# Design review: a minibinder against a glutaredoxin-like protein

The starting design was a helical minibinder of 91 residues that sat with its third and fourth helices against a glutaredoxin-like protein from Dothideomycetes.

Target sequence: MFRTTARLLDCRITFFTRSPCGLCDTAKAVVRNVEAKRPLTYHEINVMEPGQEKWKSMYEFDTPVIHIDKAGAPETTASSLKLMHRFKEEEVLNLMDAAEQS

Starting design: GGLRDFALDLIPLLEEIGKRNGVDLSKNFREKHIDVLESPEKFDSSKNEMEDFMIQSFLEEVQEIDISEEEWEKYKPKLRQIVEDFRRANQ

In silico complex, binder last:
């Protein structure tokens, strides 16, 4: 009957993408595989869409990029833990651990 | 014109990056964009889709060589300049 409040438990992964992007498709599969093994909150931002000019200026030439933020972080920022380009499940899991300890 | 000149500006940068790594990074890029290079009049340089496709092609070649973030930061400003110049010229 004890329940832990859900507010605190899931890291957030923000996936910065563009279309078309073959490397992004590969990286999305990696993140899905992590999600299948460990809860996370997933948000996706297309850096080329109107209104995303801050992220376009940072990441237009670097997609895919993911930010990993601890549960409860208000917004993802340029200082968030991140992985770029090509990354593996274990790298994502390691940064999720790091975000939870920060 | 437009997209052909863009491809011709990108190729030397790919060759520069490849030279440091002992590979020819421009080969697949040239093959993928051969129609732009040989028949540029068939392409509309004002279309963002072709620009984005060409940029993505460039990035994929660079990322195949597992370039470090530090090394990439040296070349990324050159890419940005080429892209900004192309966008400016094709407004």
């Amino acid at each position: 009957m004890f329940r832990t409040t859900a507010r605190l438990l899931d890291c957030r992964i923000t996936f910065f993408t563009r279309s078309p992007c073959g490397l992004c498709d590969t990286a999305k599969a990696v993140v899905r595989n992590v999600e299948a093994k460990r809860p996370l909150t997933y948000h996706e931002i297309n850096v080329m869409e109107p209104g995303q000019e801050k992220w376009k200026s940072m990441y237009e030439f670097d997609t895919p990029v993911i930010h990993i933020d601890k549960a409860g972080a208000p917004e993802t920022t340029a200082s968030s833990l991140k992985l770029m380009h090509r990354f593996k499940e274990e790298e994502v899991l390691n940064l999720m651990d790091a975000a939870e300890q920060s | 014109g437009g997209l052909r000149d863009f491809a011709l500006d990108l190729i030397p940068l790919l060759e520069e990056i490849g030279k440091r790594n002992g590979v020819d990074l421009s080969k697949n890029f040239r093959e993928k964009h051969i129609d732009v290079l040989e028949s540029p009049e068939k392409f509309d340089s004002s279309k963002n889709e072709m620009e984005d496709f060409m940029i993505q092609s460039f990035l994929e070649e660079v990322q195949e060589i597992d370039i470090s973030e530090e090394e990439w930061e040296k070349y990324k400003p050159k890419l940005r300049q080429i892209v900004e110049d192309f966008r400016r010229a094709n407004q």

Binder I55, L59, K76, L79, R80 and V83 gathered around F61, an aromatic residue in a target loop. Helix 3 also touched target C21, L23 and H85 and formed salt bridges with target R18 and R86, while helix 4 met the acidic target residues E60 and D62. However plausible they seem, the structures and binding effects described here were computed, not measured.

## 1. K76Y

Binder K76, in helix 4, lay against target F61 and formed a salt bridge with target D62. With tyrosine there, the variant was predicted to bind far worse than the start. It could not be placed confidently on the target, so the cause is uncertain, but losing the charge and fitting in a bulky ring may both have been costly.

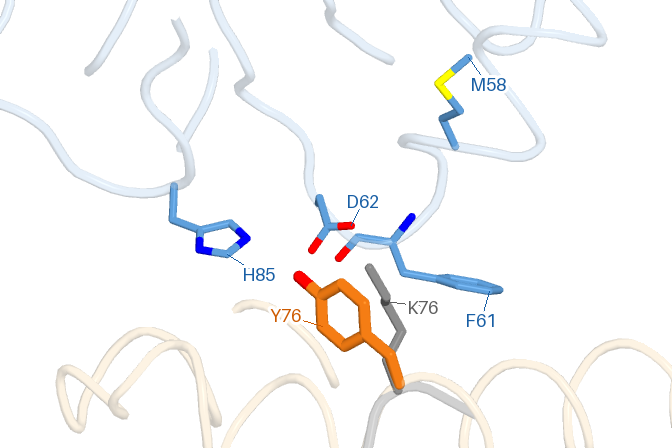
K76Y laid onto the earlier design's pose near target F61 and D62, with the old side chain gray, the new one orange and target residues blue. These views use one predicted model apiece and draw its polar contacts as dashes; the description keeps to bonds found in a majority of the models.

## 2. D52F

In helix 3, binder D52 formed a salt bridge with target R18. Phenylalanine left predicted affinity about the same. The ring rested on target S19, P20 and M48, suggesting that nonpolar contact made up for the lost charge pair.

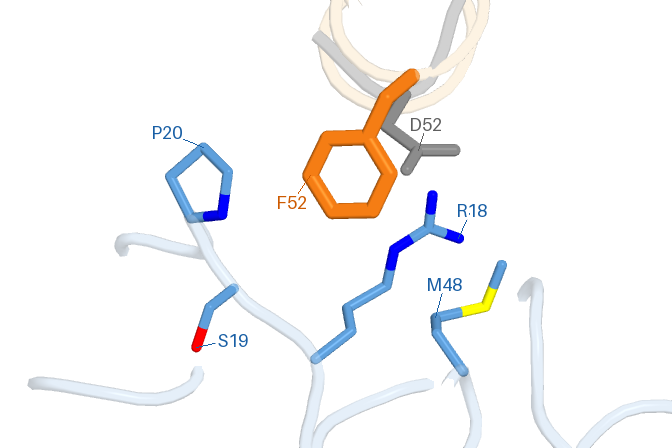
D52F beside target R18, S19, P20 and M48.

## 3. L59R/E64I/K76F/R80L

Binder L59, K76 and R80 all touched target F61, while K76 also paired with target D62 and binder E64 with target R86. Predicted affinity fell sharply when all four were replaced. No reliable pose emerged. Removing these salt bridges while putting a charge beside the aromatic ring could explain the loss, although no single substitution can be blamed.

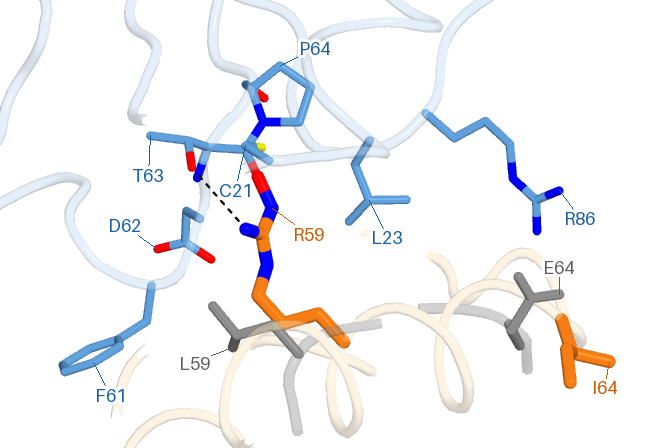
The L59R and E64I substitutions, with target L23, F61, D62 and R86.

## 4. V83L

Binder V83 contacted target F61 from helix 4. Lengthening it to leucine made no appreciable difference to predicted binding. Leucine met the same ring, and binder R80 gained a salt bridge with target E60. This edge of the pocket apparently had room for an extra carbon without needing it.

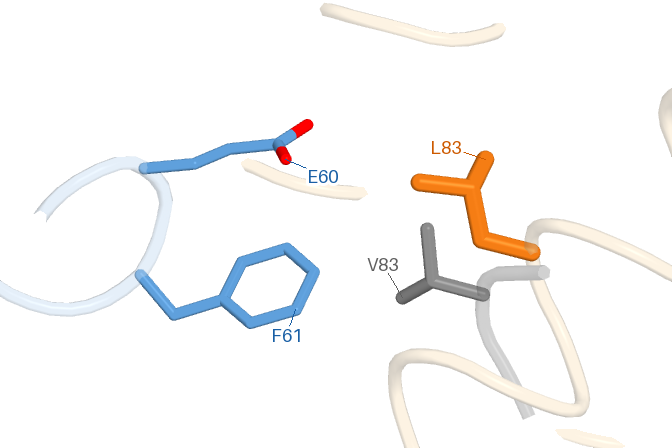
V83L next to target E60 and F61.

## 5. Q56M/L59P/R80E/R87K

Binder Q56 touched target C21, binder L59 and R80 flanked target F61, and binder R87 paired with target E60 near target K56. The combination was predicted to destabilize the complex severely, and its binding geometry was left uncertain. Proline may have disrupted helix 3, and the new glutamate may have repelled target E60, but the individual effects could not be separated.

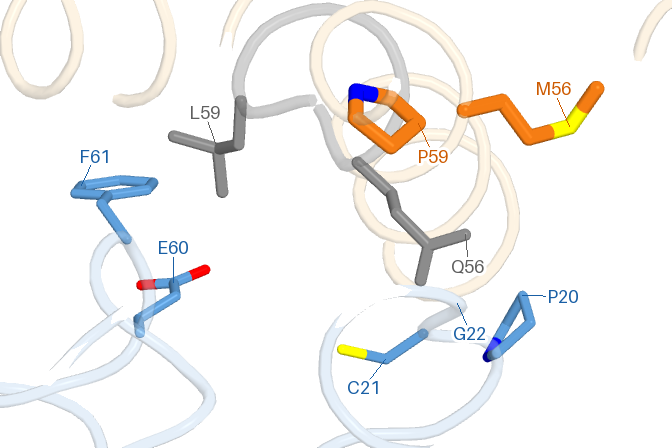
Q56M and L59P laid onto the earlier design's pose, near target P20, C21 and F61.

## 6. L79I

Binder L79, in helix 4, was part of the wall around target F61. The isoleucine variant was predicted to bind about as well as the start. It kept that contact, and binder R80 added a hydrogen bond to the backbone of target S57. Either aliphatic shape seemed able to cover the ring.

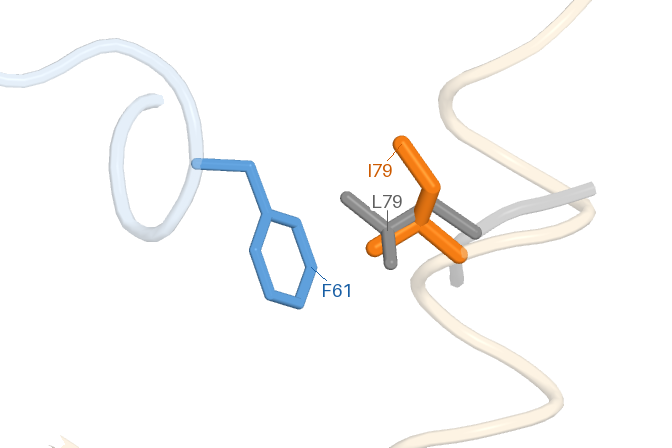
L79I against target F61.

## 7. R80M

Binder R80 lay along target F61 without a salt bridge in the starting design. Predicted binding held steady with methionine, which also lay on the ring. Elsewhere, target R18 traded its salt bridge with binder D52 for a hydrogen bond with binder Q56. In this background, a long flexible side chain appeared sufficient at position 80.

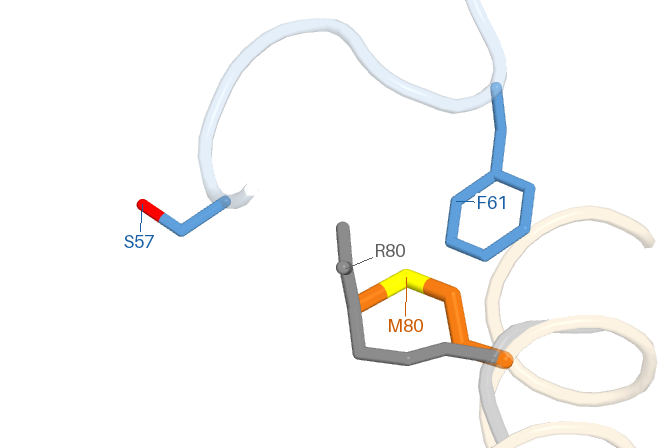
R80M with target S57 and F61.

## 8. D52Q/E60I/W72H/L79I

Binder D52 paired with target R18, binder E60 touched target L23, binder W72 hydrogen-bonded to target D62, and binder L79 met target F61. Together the substitutions were predicted to impair binding, so the start remained the running best.

Q52 touched target M48, I60 had no lasting partner, H72 hydrogen-bonded to target D62 and H85, and I79 stayed on target F61. Since L79I alone had been neutral, the loss probably involved the other substitutions.

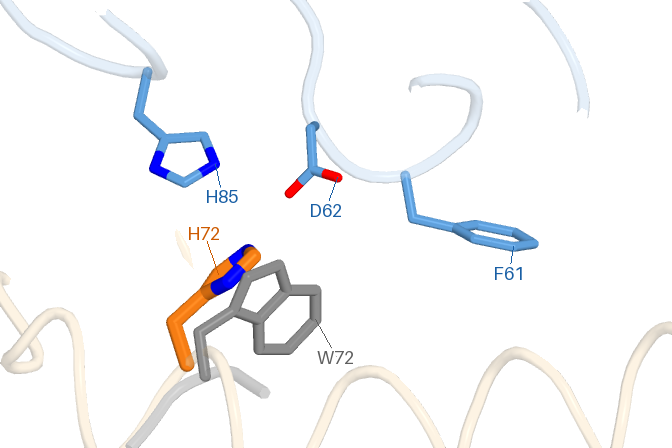
The W72H substitution, with target F61, D62 and H85.

## 9. R87Y

Binder R87, late in helix 4, formed a salt bridge with target E60 but also sat near the like charge of target K56. Tyrosine brought a predicted gain, and this variant became the running best.

Y87 itself made no persistent contact. However, binder R80 took up the salt bridge with target E60, binder F53 reached target P20, and binder Q63 hydrogen-bonded to target H85. The benefit may have come from these adjustments or from relief of the repulsion.

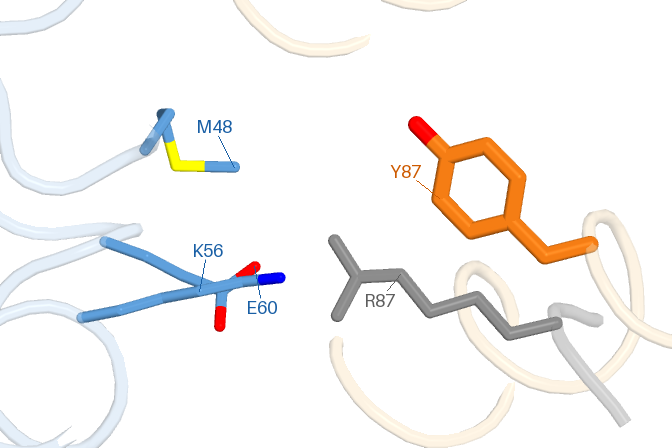
R87Y near target M48, K56 and E60.

## 10. R80I

In the new running best, binder R80 both covered target F61 and paired with target E60. Predicted affinity fell with isoleucine, which kept only the ring contact. Methionine had been tolerated while binder R87 was present, so the charge at position 80 may have mattered more once it was the only salt-bridge partner of target E60. Isoleucine's branched shape could also have fitted less well.

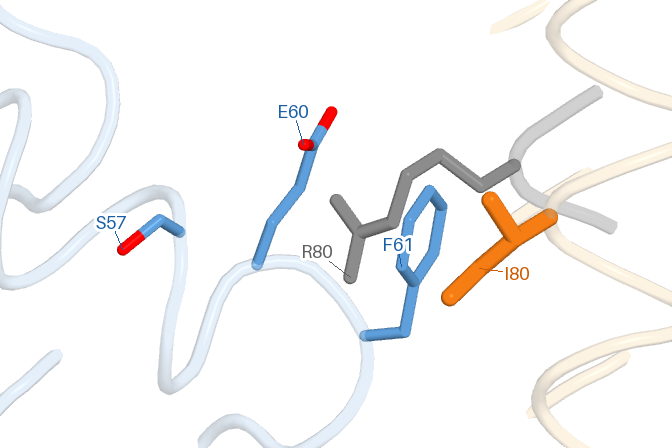
R80I beside target S57, E60 and F61.

## 11. W72A

Binder W72, in helix 4, donated a hydrogen bond to target D62. Cutting it back to alanine produced a large predicted loss. Alanine did not reach the target, and binder Q63 lost its contact with target L23 and its hydrogen bond to target H85, bonding instead to the backbone of target F61. The indole probably both served the aspartate and supported the neighbouring interface.

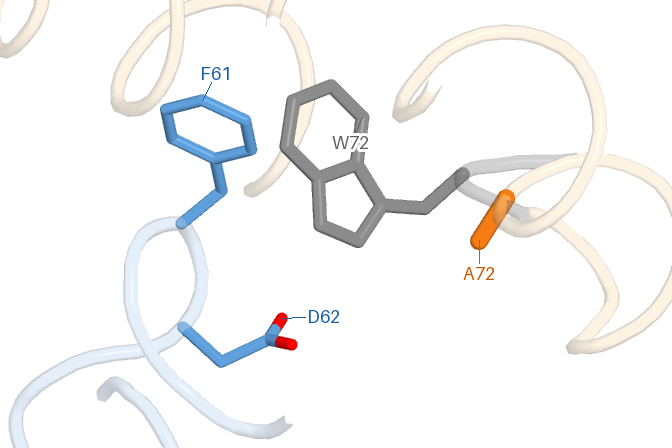
W72A with target F61 and D62.

## 12. E60M

Binder E60, in helix 3, only grazed target G22 and L23 in the running best. The methionine variant was predicted to bind far worse. M60 made no sustained contact, and so small a change in contacts does not explain the size of the loss.

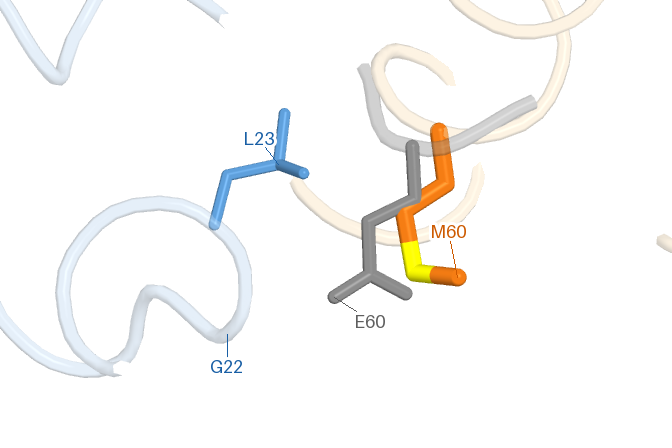
Binder E60M near target G22 and L23.

## 13. I55D

Binder I55 pressed against target F61 from helix 3. Aspartate was predicted to destabilize the complex. The pose shifted: D55 met target P20 and C21 and hydrogen-bonded to the backbone of target G22, while binder M54 moved onto target F61. Binder F53 and Q56 lost their contacts around target P20. A carboxylate is a poor cover for an aromatic ring, which likely drove the rearrangement.

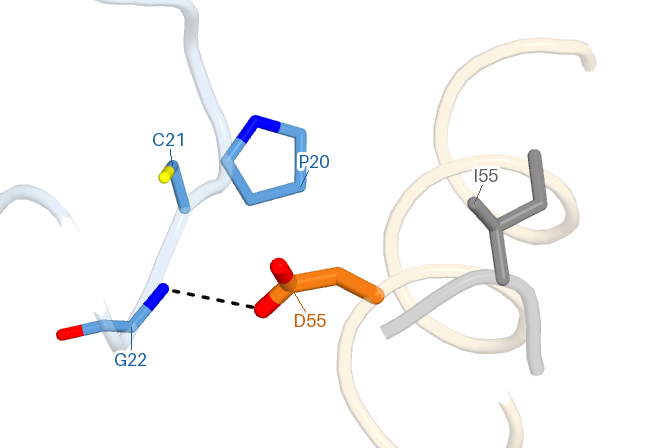
I55D with target P20, C21 and G22, the old binder laid onto the new pose.

## 14. K32E

Binder K32, in helix 2, had no regular contact with the target. Reversing its charge left predicted binding essentially unchanged. The glutamate was also out of reach, which probably explains the tolerance, although binder E60 picked up a hydrogen bond to the backbone of target G22.

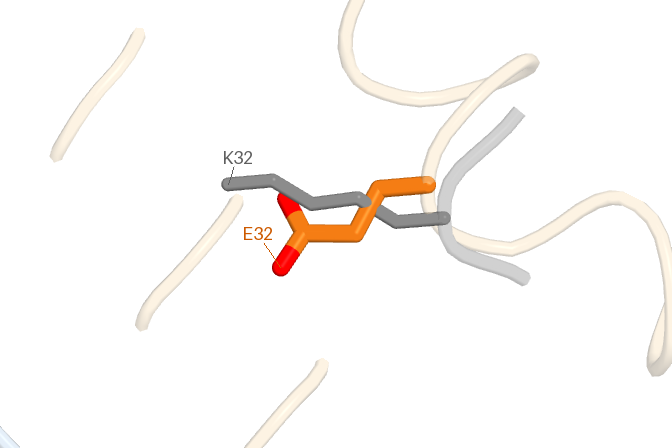
K32E, with no target residue close enough to be drawn.

## 15. Q56M

Binder Q56, in helix 3, rested on target P20 and C21. Methionine was predicted to improve binding and joined R87Y in the running best. It kept both contacts and extended to target R18. A flexible nonpolar chain plausibly suited proline, cysteine and the aliphatic part of arginine better than an amide did. In variant 5, the accompanying substitutions had probably masked this benefit.

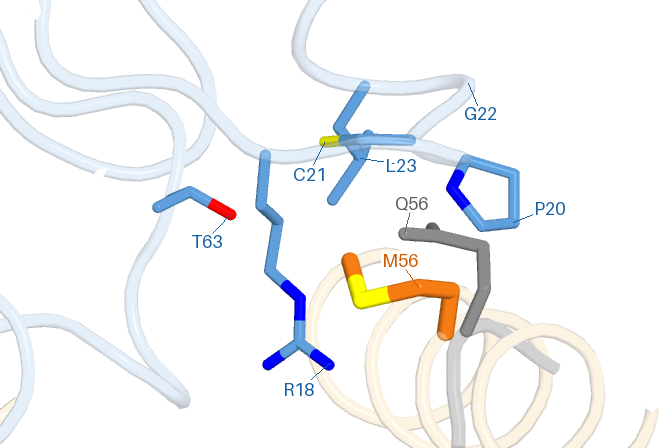
Q56M against target R18, P20 and C21.

## 16. F53T/L59Q/D66V/E69D

Binder L59 sat on target F61, binder F53 brushed target P20, and binder D66, in a loop, brushed target R86. Binder E69 had no consistent partner. Replacing all four had little net effect on predicted affinity, and none was carried forward.

Q59 touched target D62 and hydrogen-bonded to the backbone of target F61 and T63. The other new residues made only marginal contact, and binder M56 drew away from target P20. The new hydrogen bonds may have offset the lost nonpolar packing.

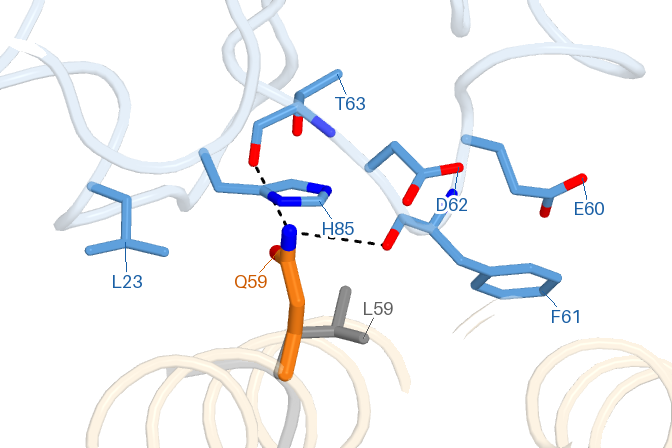
The L59Q substitution, with target F61, D62 and T63.

## 17. K19E/M50L/Q63R/Y87R

Binder Q63, in helix 3, touched target L23 and H85 and hydrogen-bonded to the latter. Binder K19, M50 and Y87 had no stable target contacts. Predicted affinity rose with the four substitutions, and all entered the running best.

R63 kept the glutamine's contacts and added a salt bridge with target D62, a hydrogen bond to the backbone of target F61 and a backbone hydrogen bond to target R86. The restored R87 paired with target E60 again, close to the positive target residues R18 and K56. E19 and L50 stayed off the target. The arginines were thus the likeliest contributors, though neither substitution was tested alone.

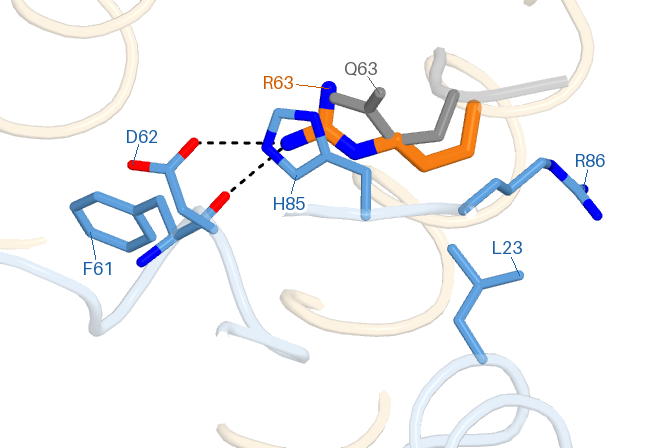
The Q63R substitution among target L23, F61, D62, H85 and R86.

## 18. R87I

Binder R87 once more held target E60, with target R18 and K56 nearby. Isoleucine was predicted to impair binding greatly and was not kept. It made no lasting contact. The missing salt bridge cannot be the whole explanation, because tyrosine had also removed it, with a predicted gain. Binder R80 had taken over the pairing then, whereas no such replacement appeared here. Isoleucine's shape or the changed background may also have mattered.

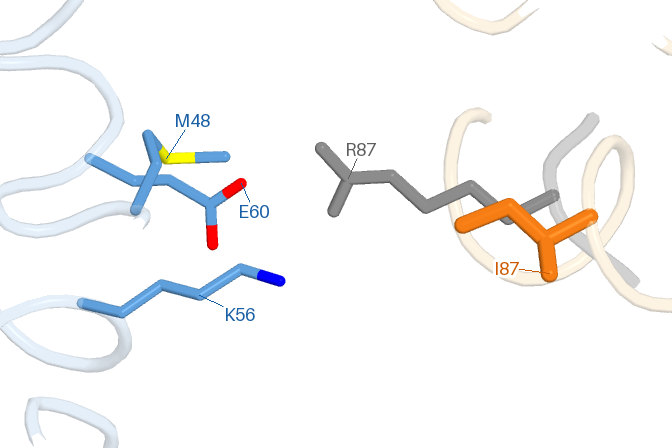
R87I near target M48, K56 and E60.

## The final design and what the target wants

The overall best was variant 17: GGLRDFALDLIPLLEEIGERNGVDLSKNFREKHIDVLESPEKFDSSKNELEDFMIMSFLEEVREIDISEEEWEKYKPKLRQIVEDFRRANQ

It differed from the start by K19E/M50L/Q56M/Q63R, with position 87 back at arginine. It was predicted to bind far better than the start, and its interface was modelled with confidence.

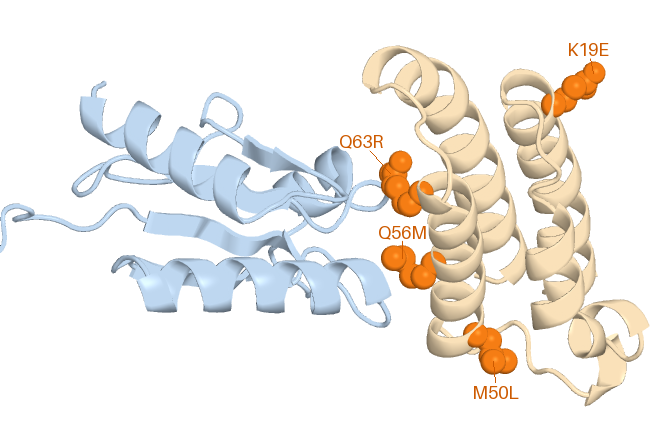
The whole final complex, with the target pale blue, the binder pale orange and the side chains that differ from the start as orange spheres.

The predictions favored a largely nonpolar pocket around target F61, built from binder I55, L59, L79 and V83 and the long stems of K76 and R80. Conservative substitutions at 79 and 83 were neutral, and glutamine at 59 was tolerated in one combination. Against target R18, P20 and C21, methionine was preferred to glutamine at binder position 56, while position 52 accepted either aspartate or phenylalanine.

Around that pocket, the predictions favored hydrogen-bond donors and positive charges facing the target's acidic residues: binder R63, W72 and K76 for target D62, and an arginine at binder position 87 or 80 for target E60. The single substitutions to avoid were I55D, E60M, W72A and K76Y, along with isoleucine in place of whichever arginine paired with target E60. Combinations carrying proline or arginine at binder position 59 were also strongly disfavored.